Q: The target is a nuclear transport factor 2 family protein from Pseudoalteromonas xiamenensis: MDNRVAKFVENYNKLSKHELDRLNDMYHWNVRFQDPIHDIEGLDALRGYFSSLYQNLVHINFVVEHYFELEEFVFLYWTMNFRHQKLNGCKDILVSGHSHLVFEGEKVSYHRDYLDLGEMLYEHIPALGWVVKAIKKKASQ

The starting binder is a nanobody (VHH): QVQLVESGGALVQPGGSLRLSCAASGFIFSREGMRWYRQAPGKEREWVAGMFRDGSKTSYEDSVKGRFTISRDDARNTVYLQMNSLKPEDTAVYYCNVNYDGRYWGQGTQVTVSS

Where do they meet?

A: The site is mostly strands and loops. It includes target Trp29, Asn30 and Arg32, an acidic stretch from Asp39 to Asp44, and strand residues His100, Val102, Glu104, Ser109 and Tyr110. Numbering is sequential along each chain and follows no antibody scheme.

Binder Trp47, Phe52 and Ser59 gather around target Trp29. Binder Glu32 pairs with target Arg32, binder Arg53 with target Asp39 and Glu41, and binder Tyr37 hydrogen-bonds to target Glu104.

All structures and effects on binding are computed estimates, untested by experiment. Each step mutates the best design so far, called the reference, and is compared with it.

Q: What do M51N and R53K do together in CDR2?

A: They heavily underperform in silico. Binder Met51 only grazes target Glu41, but binder Arg53 makes salt bridges and backbone hydrogen bonds with target Asp39 and Glu41, despite the nearby positive charge of target Arg32. The variant has no reliable pose. Lysine keeps the charge but may not reproduce arginine's spread of hydrogen bonds, though either mutation could be responsible.

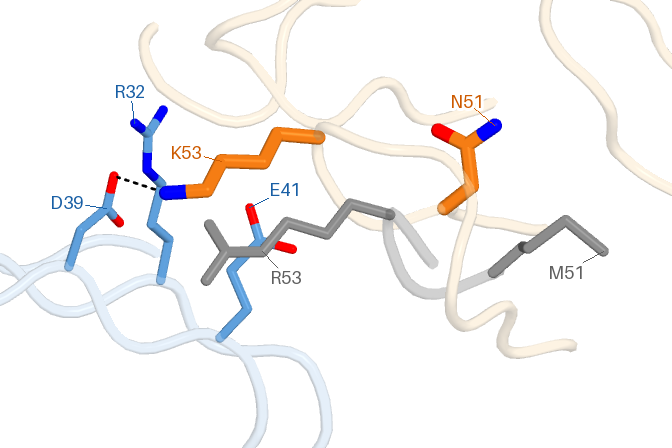
R53K and M51N near target Arg32, Asp39 and Glu41, with old side chains in gray, new ones in orange and target residues in blue. The close-ups each come from a single predicted structure, whose polar contacts are dashed; only those that persist from model to model count as bonds in the text.

Q: What about G33H, in CDR1?

A: It is computed to be strongly unfavorable. Binder Gly33 lies just within reach of target Glu41, and with histidine there, no convincing complex emerges. Glycine has no side chain, so the ring may simply lack room.

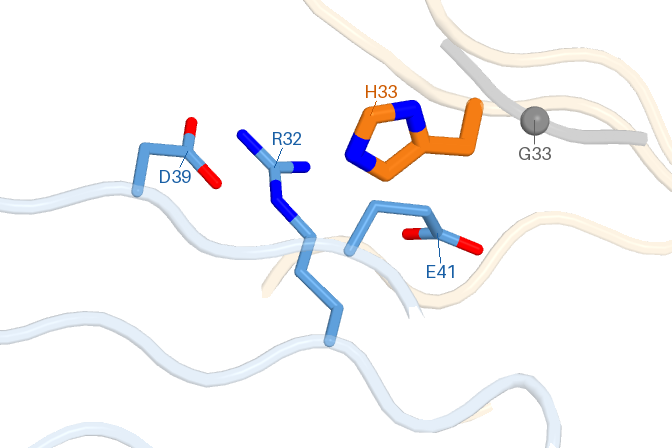
G33H with target Arg32, Asp39 and Glu41.

Q: And R35T in CDR1 with R53A in CDR2?

A: This pair underperforms by a wide margin in silico, leaving the binder's placement uncertain. It removes both the binder Arg35 side chain, which hydrogen-bonds to the backbone of target Asn30, and the charge facing target Asp39 and Glu41. Short, neutral replacements probably cannot span those gaps, but their effects are not separable.

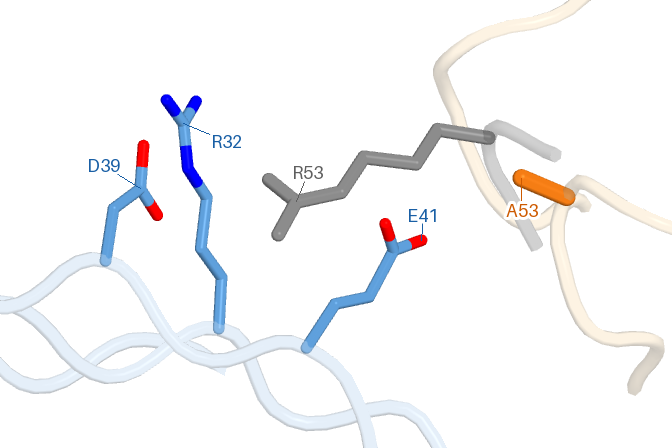
R53A with target Arg32, Asp39 and Glu41.

Q: How does F52W fare in CDR2?

A: The computed effect is very unfavorable. Binder Phe52 nestles against target Trp29, Asn30, Glu41 and Gly42, whereas the tryptophan variant finds no dependable position. Although both are aromatic, the larger double ring may not match this surface.

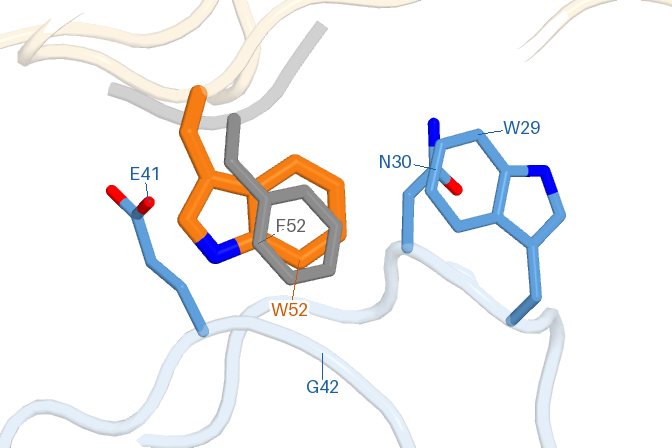
F52W with target Trp29, Asn30, Glu41 and Gly42.

Q: What happens with R103M, in CDR3?

A: It outperforms the starting design in silico and becomes the reference. Binder Arg103 only brushes target Phe73, while methionine rests against target Val102 and Glu104. A flexible, nonpolar side chain plausibly suits the valine and the carbon stem of the glutamate.

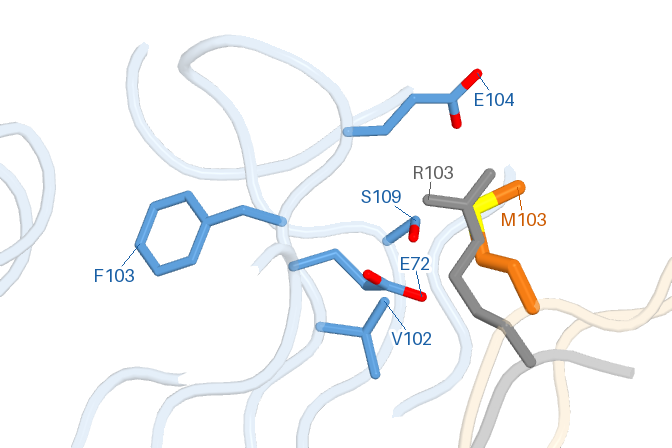
R103M with target Glu72, Val102, Phe103, Glu104 and Ser109.

Q: And G102S, next to it?

A: That step is computed to be highly unfavorable. Binder Gly102 makes marginal contact with target Phe73 and Val102, and the serine variant cannot be placed with confidence. Such light contacts explain little; the loop may need a backbone shape that glycine adopts more easily.

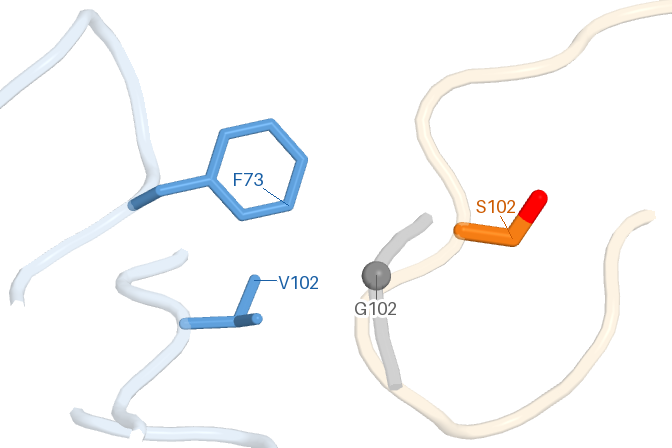
G102S, laid onto the earlier design's pose, with target Phe73 and Val102.

Q: What does D101F do in the same loop?

A: It underperforms in silico. Binder Asp101 has a backbone hydrogen bond to target His100 and leans on target Tyr110. Phenylalanine lies against target Arg112 instead, which apparently does not make up for the lost contacts.

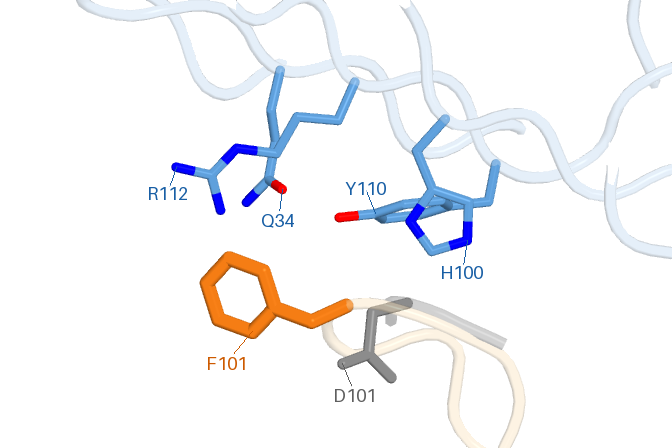
D101F with target Gln34, His100, Tyr110 and Arg112.

Q: How about G33K in CDR1?

A: Lysine is computed to be markedly unfavorable. Binder Gly33 sits by target Glu41, so a positive charge might seem complementary, yet no credible pose results. As with histidine, space or backbone shape may matter more than charge.

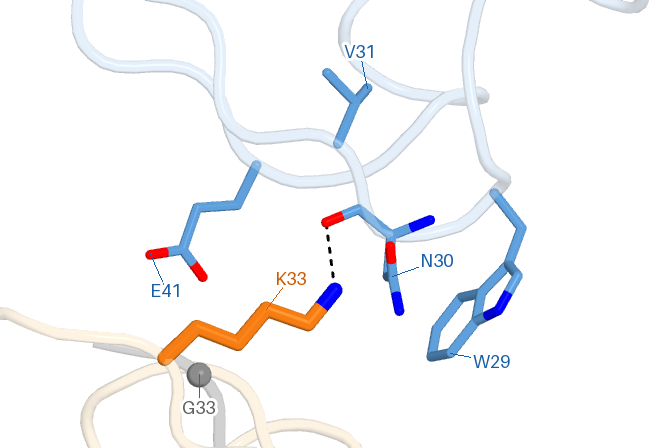
G33K with target Trp29, Asn30, Val31 and Glu41.

Q: What comes of N99Y, in CDR3?

A: It badly underperforms in silico. In the current reference, binder Asn99 hydrogen-bonds to target Ser109, including its backbone. With tyrosine the complex is poorly defined, perhaps because a rigid ring cannot stand in for a compact polar amide.

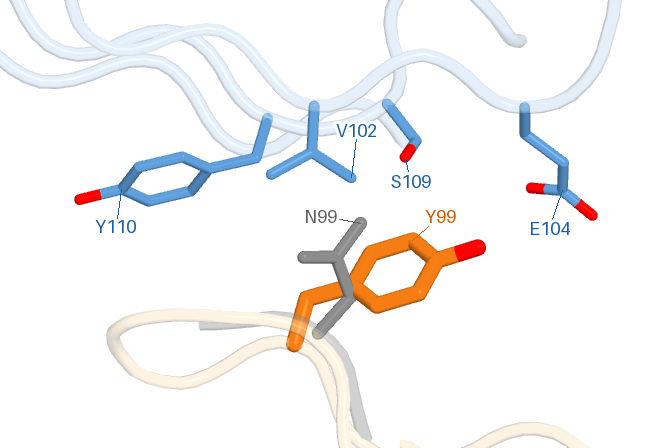
N99Y, laid onto the earlier design's pose, with target Val102, Glu104, Ser109 and Tyr110.

Q: And G50I, in CDR2?

A: The result is computed to be strongly unfavorable. Binder Gly50 skims target Trp29, and the variant has no trustworthy pose. A branched side chain could take up the space that this tryptophan occupies among the surrounding binder residues.

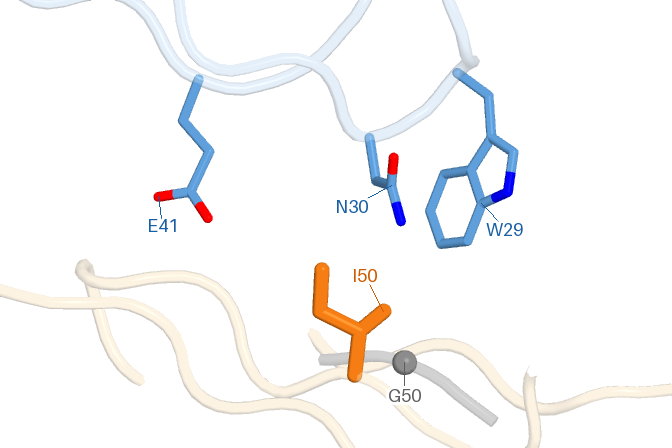
G50I with target Trp29, Asn30 and Glu41.

Q: What if F52R in CDR2 comes with N99F in CDR3?

A: Together they greatly underperform in silico, with no clear binding arrangement. The binder gives up both its ring beside target Trp29 and its amide at target Ser109. Putting charge at a packing position or a nonpolar ring at a polar one could each account for that.

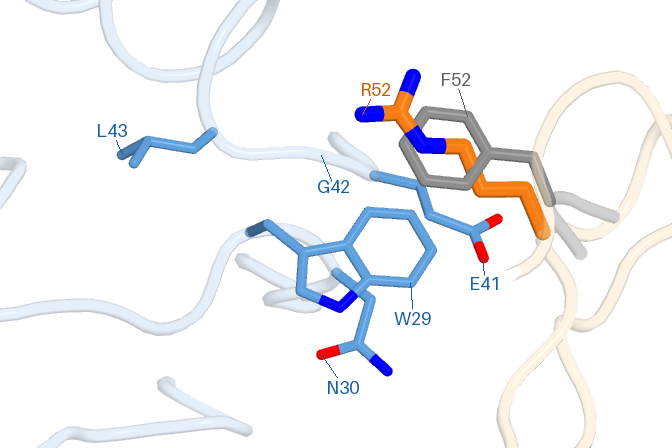
F52R with target Trp29, Asn30, Glu41, Gly42 and Leu43.

Q: How does D101Q, in CDR3, compare with the reference?

A: It is computed to be unfavorable. Glutamine makes only glancing contact with target Gln34, Tyr110 and Arg112, losing aspartate's closer packing and the backbone hydrogen bond to target His100. Binder Gly102 gains a backbone hydrogen bond to target Tyr110, seemingly too little to compensate.

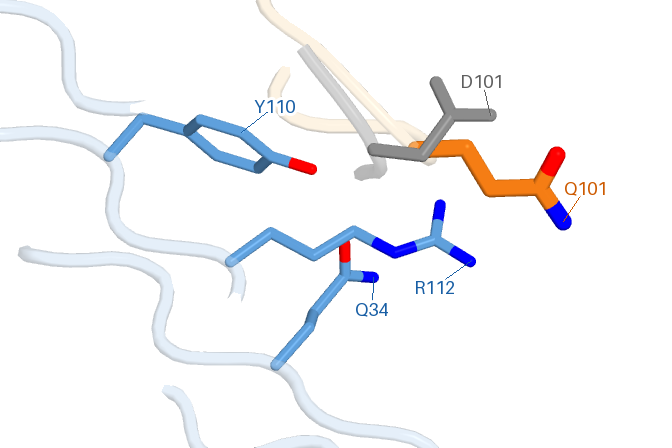
D101Q, with the old binder laid onto the new pose, beside target Gln34, Tyr110 and Arg112.

Q: What about F52H with R53H in CDR2?

A: In silico, the pair underperforms severely and yields no reliable complex. Histidine is more polar than the phenylalanine beside target Trp29. It is also shorter than arginine and mostly neutral, so it is an unlikely partner for the salt bridges to target Asp39 and Glu41. Either loss may dominate.

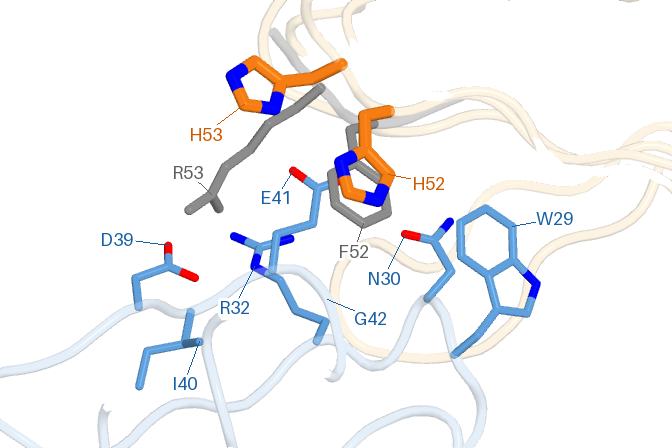
R53H and F52H with target Trp29, Asn30, Arg32, Asp39, Ile40, Glu41 and Gly42.

Q: And G33Y in CDR1?

A: Tyrosine is computed to be very unfavorable, and glycine's faint contact with target Glu41 gives way to an uncertain pose. Histidine, lysine and tyrosine differ chemically but all add bulk, suggesting a tight space or a backbone that needs glycine.

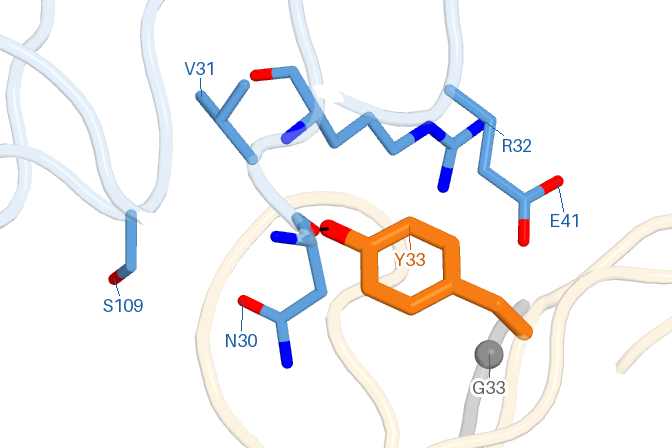
G33Y with target Asn30, Val31, Arg32, Glu41 and Ser109.

Q: What do K57E in CDR2 and N99R in CDR3 do?

A: They underperform the reference in silico. Binder Lys57 lies along target Trp29 and forms a salt bridge with target Asp44; glutamate loses the bridge and most of that packing. Binder Arg99 still hydrogen-bonds to target Ser109, packs against it and adds a salt bridge to target Glu104. The loss at position 57 may outweigh those gains, though neither mutation is seen alone.

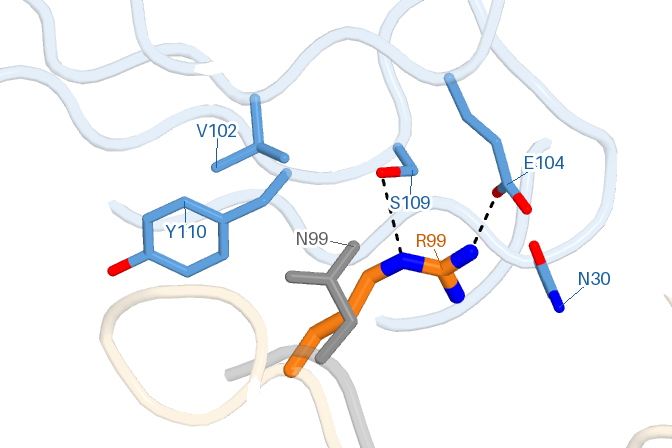
N99R with target Asn30, Val102, Glu104, Ser109 and Tyr110.

Q: How do S59E in CDR2 and Y100I in CDR3 fare?

A: This step is computed to be favorable, and both join R103M in the reference. Binder Glu59 sits against target Trp29, as serine does. Binder Ile100 loses the backbone hydrogen bond that tyrosine makes to target Tyr110, and only grazes that residue and target Gln34. These contacts do not explain the gain, and neither mutation can take sole credit.

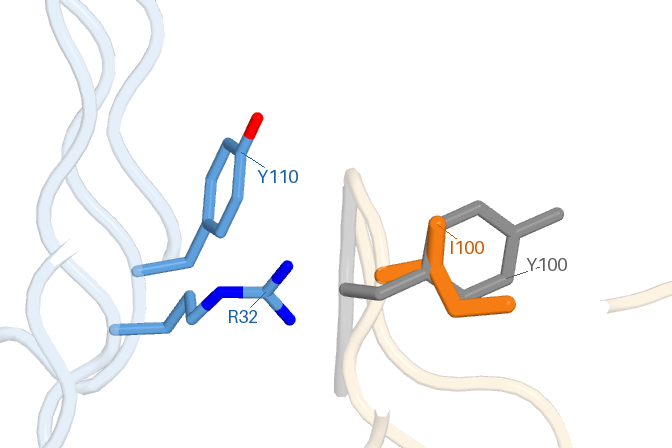
Y100I with target Arg32 and Tyr110.

Q: What does N99Q do in CDR3?

A: It is computed to be about neutral, so the reference keeps Asn99. Glutamine retains a hydrogen bond to target Ser109, loses the one to its backbone and gains packing against target Tyr110. The longer amide seems to make an even trade.

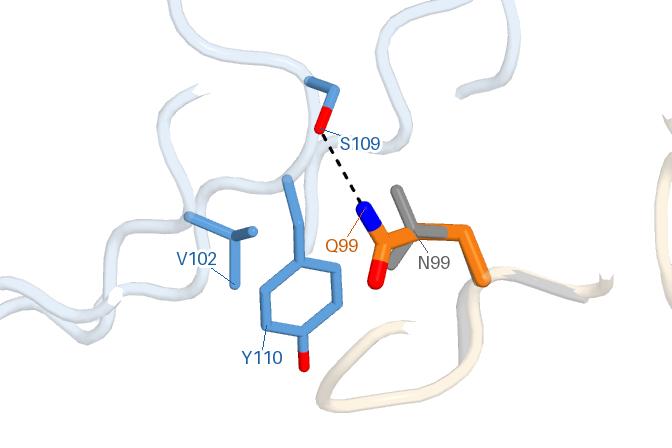
N99Q with target Val102, Ser109 and Tyr110.

Q: And D101G, also in CDR3?

A: Glycine outperforms the reference in silico and is carried forward. It gives up aspartate's packing against target Tyr110 but keeps the backbone hydrogen bond to target His100, which phenylalanine and glutamine both lose. Binder Arg31 also gains a backbone hydrogen bond to target Arg32. Backbone placement may therefore matter more here than side-chain contact.

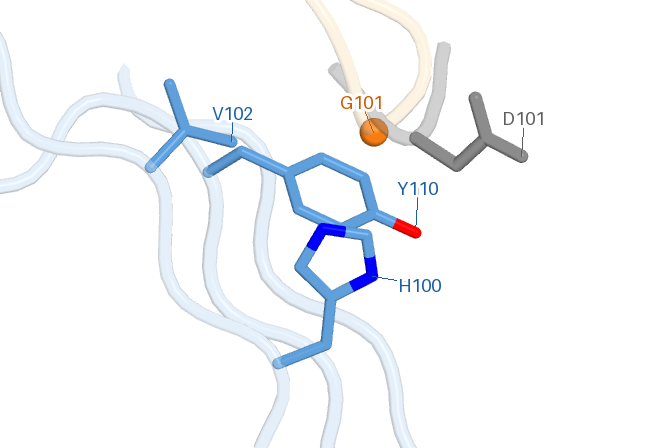
D101G with target His100, Val102 and Tyr110.

Q: Which design is best overall?

A: The one carrying S59E, Y100I, D101G and R103M: QVQLVESGGALVQPGGSLRLSCAASGFIFSREGMRWYRQAPGKEREWVAGMFRDGSKTEYEDSVKGRFTISRDDARNTVYLQMNSLKPEDTAVYYCNVNIGGMYWGQGTQVTVSS

It far outperforms the starting design in silico, although confidence in its predicted interface is moderate.

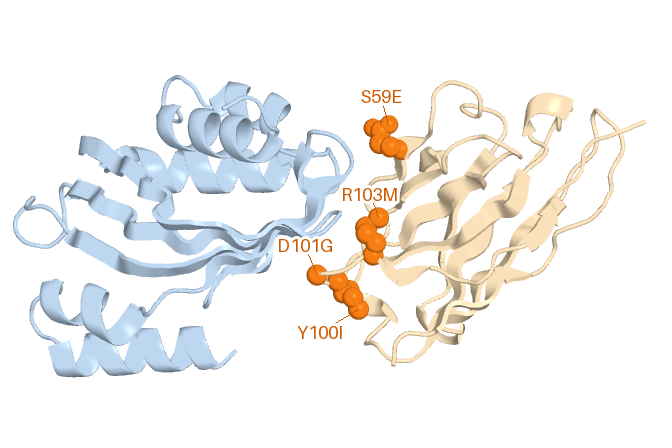
The whole final complex, with the target in pale blue, the binder in pale orange and side chains that differ from the start as orange spheres.

Q: What does this target want from a binder?

A: Around target Trp29, the predictions favor aromatic packing from binder Trp47 and Phe52, with phenylalanine clearly preferred to tryptophan at 52. Binder Glu59 also packs there, though its benefit is seen only together with Ile100. Opposite the acidic stretch they favor positive side chains: binder Arg53 for target Asp39 and Glu41, and binder Lys57 for target Asp44. Support for those charges comes from contacts and paired mutations.

In the final model, binder Glu32 pairs with target Arg32, while binder Arg35 and Tyr37 engage target Glu104. In CDR3, the predictions favor an amide at 99 for target Ser109, glycine at 101 with its backbone bond to target His100, and methionine at 103 against target Val102 and Glu104.

They argue against bulk at binder Gly33 and Gly50, even serine at Gly102, an aromatic ring at 99, and mutations that give up the CDR2 salt bridges or the backbone bond at 101.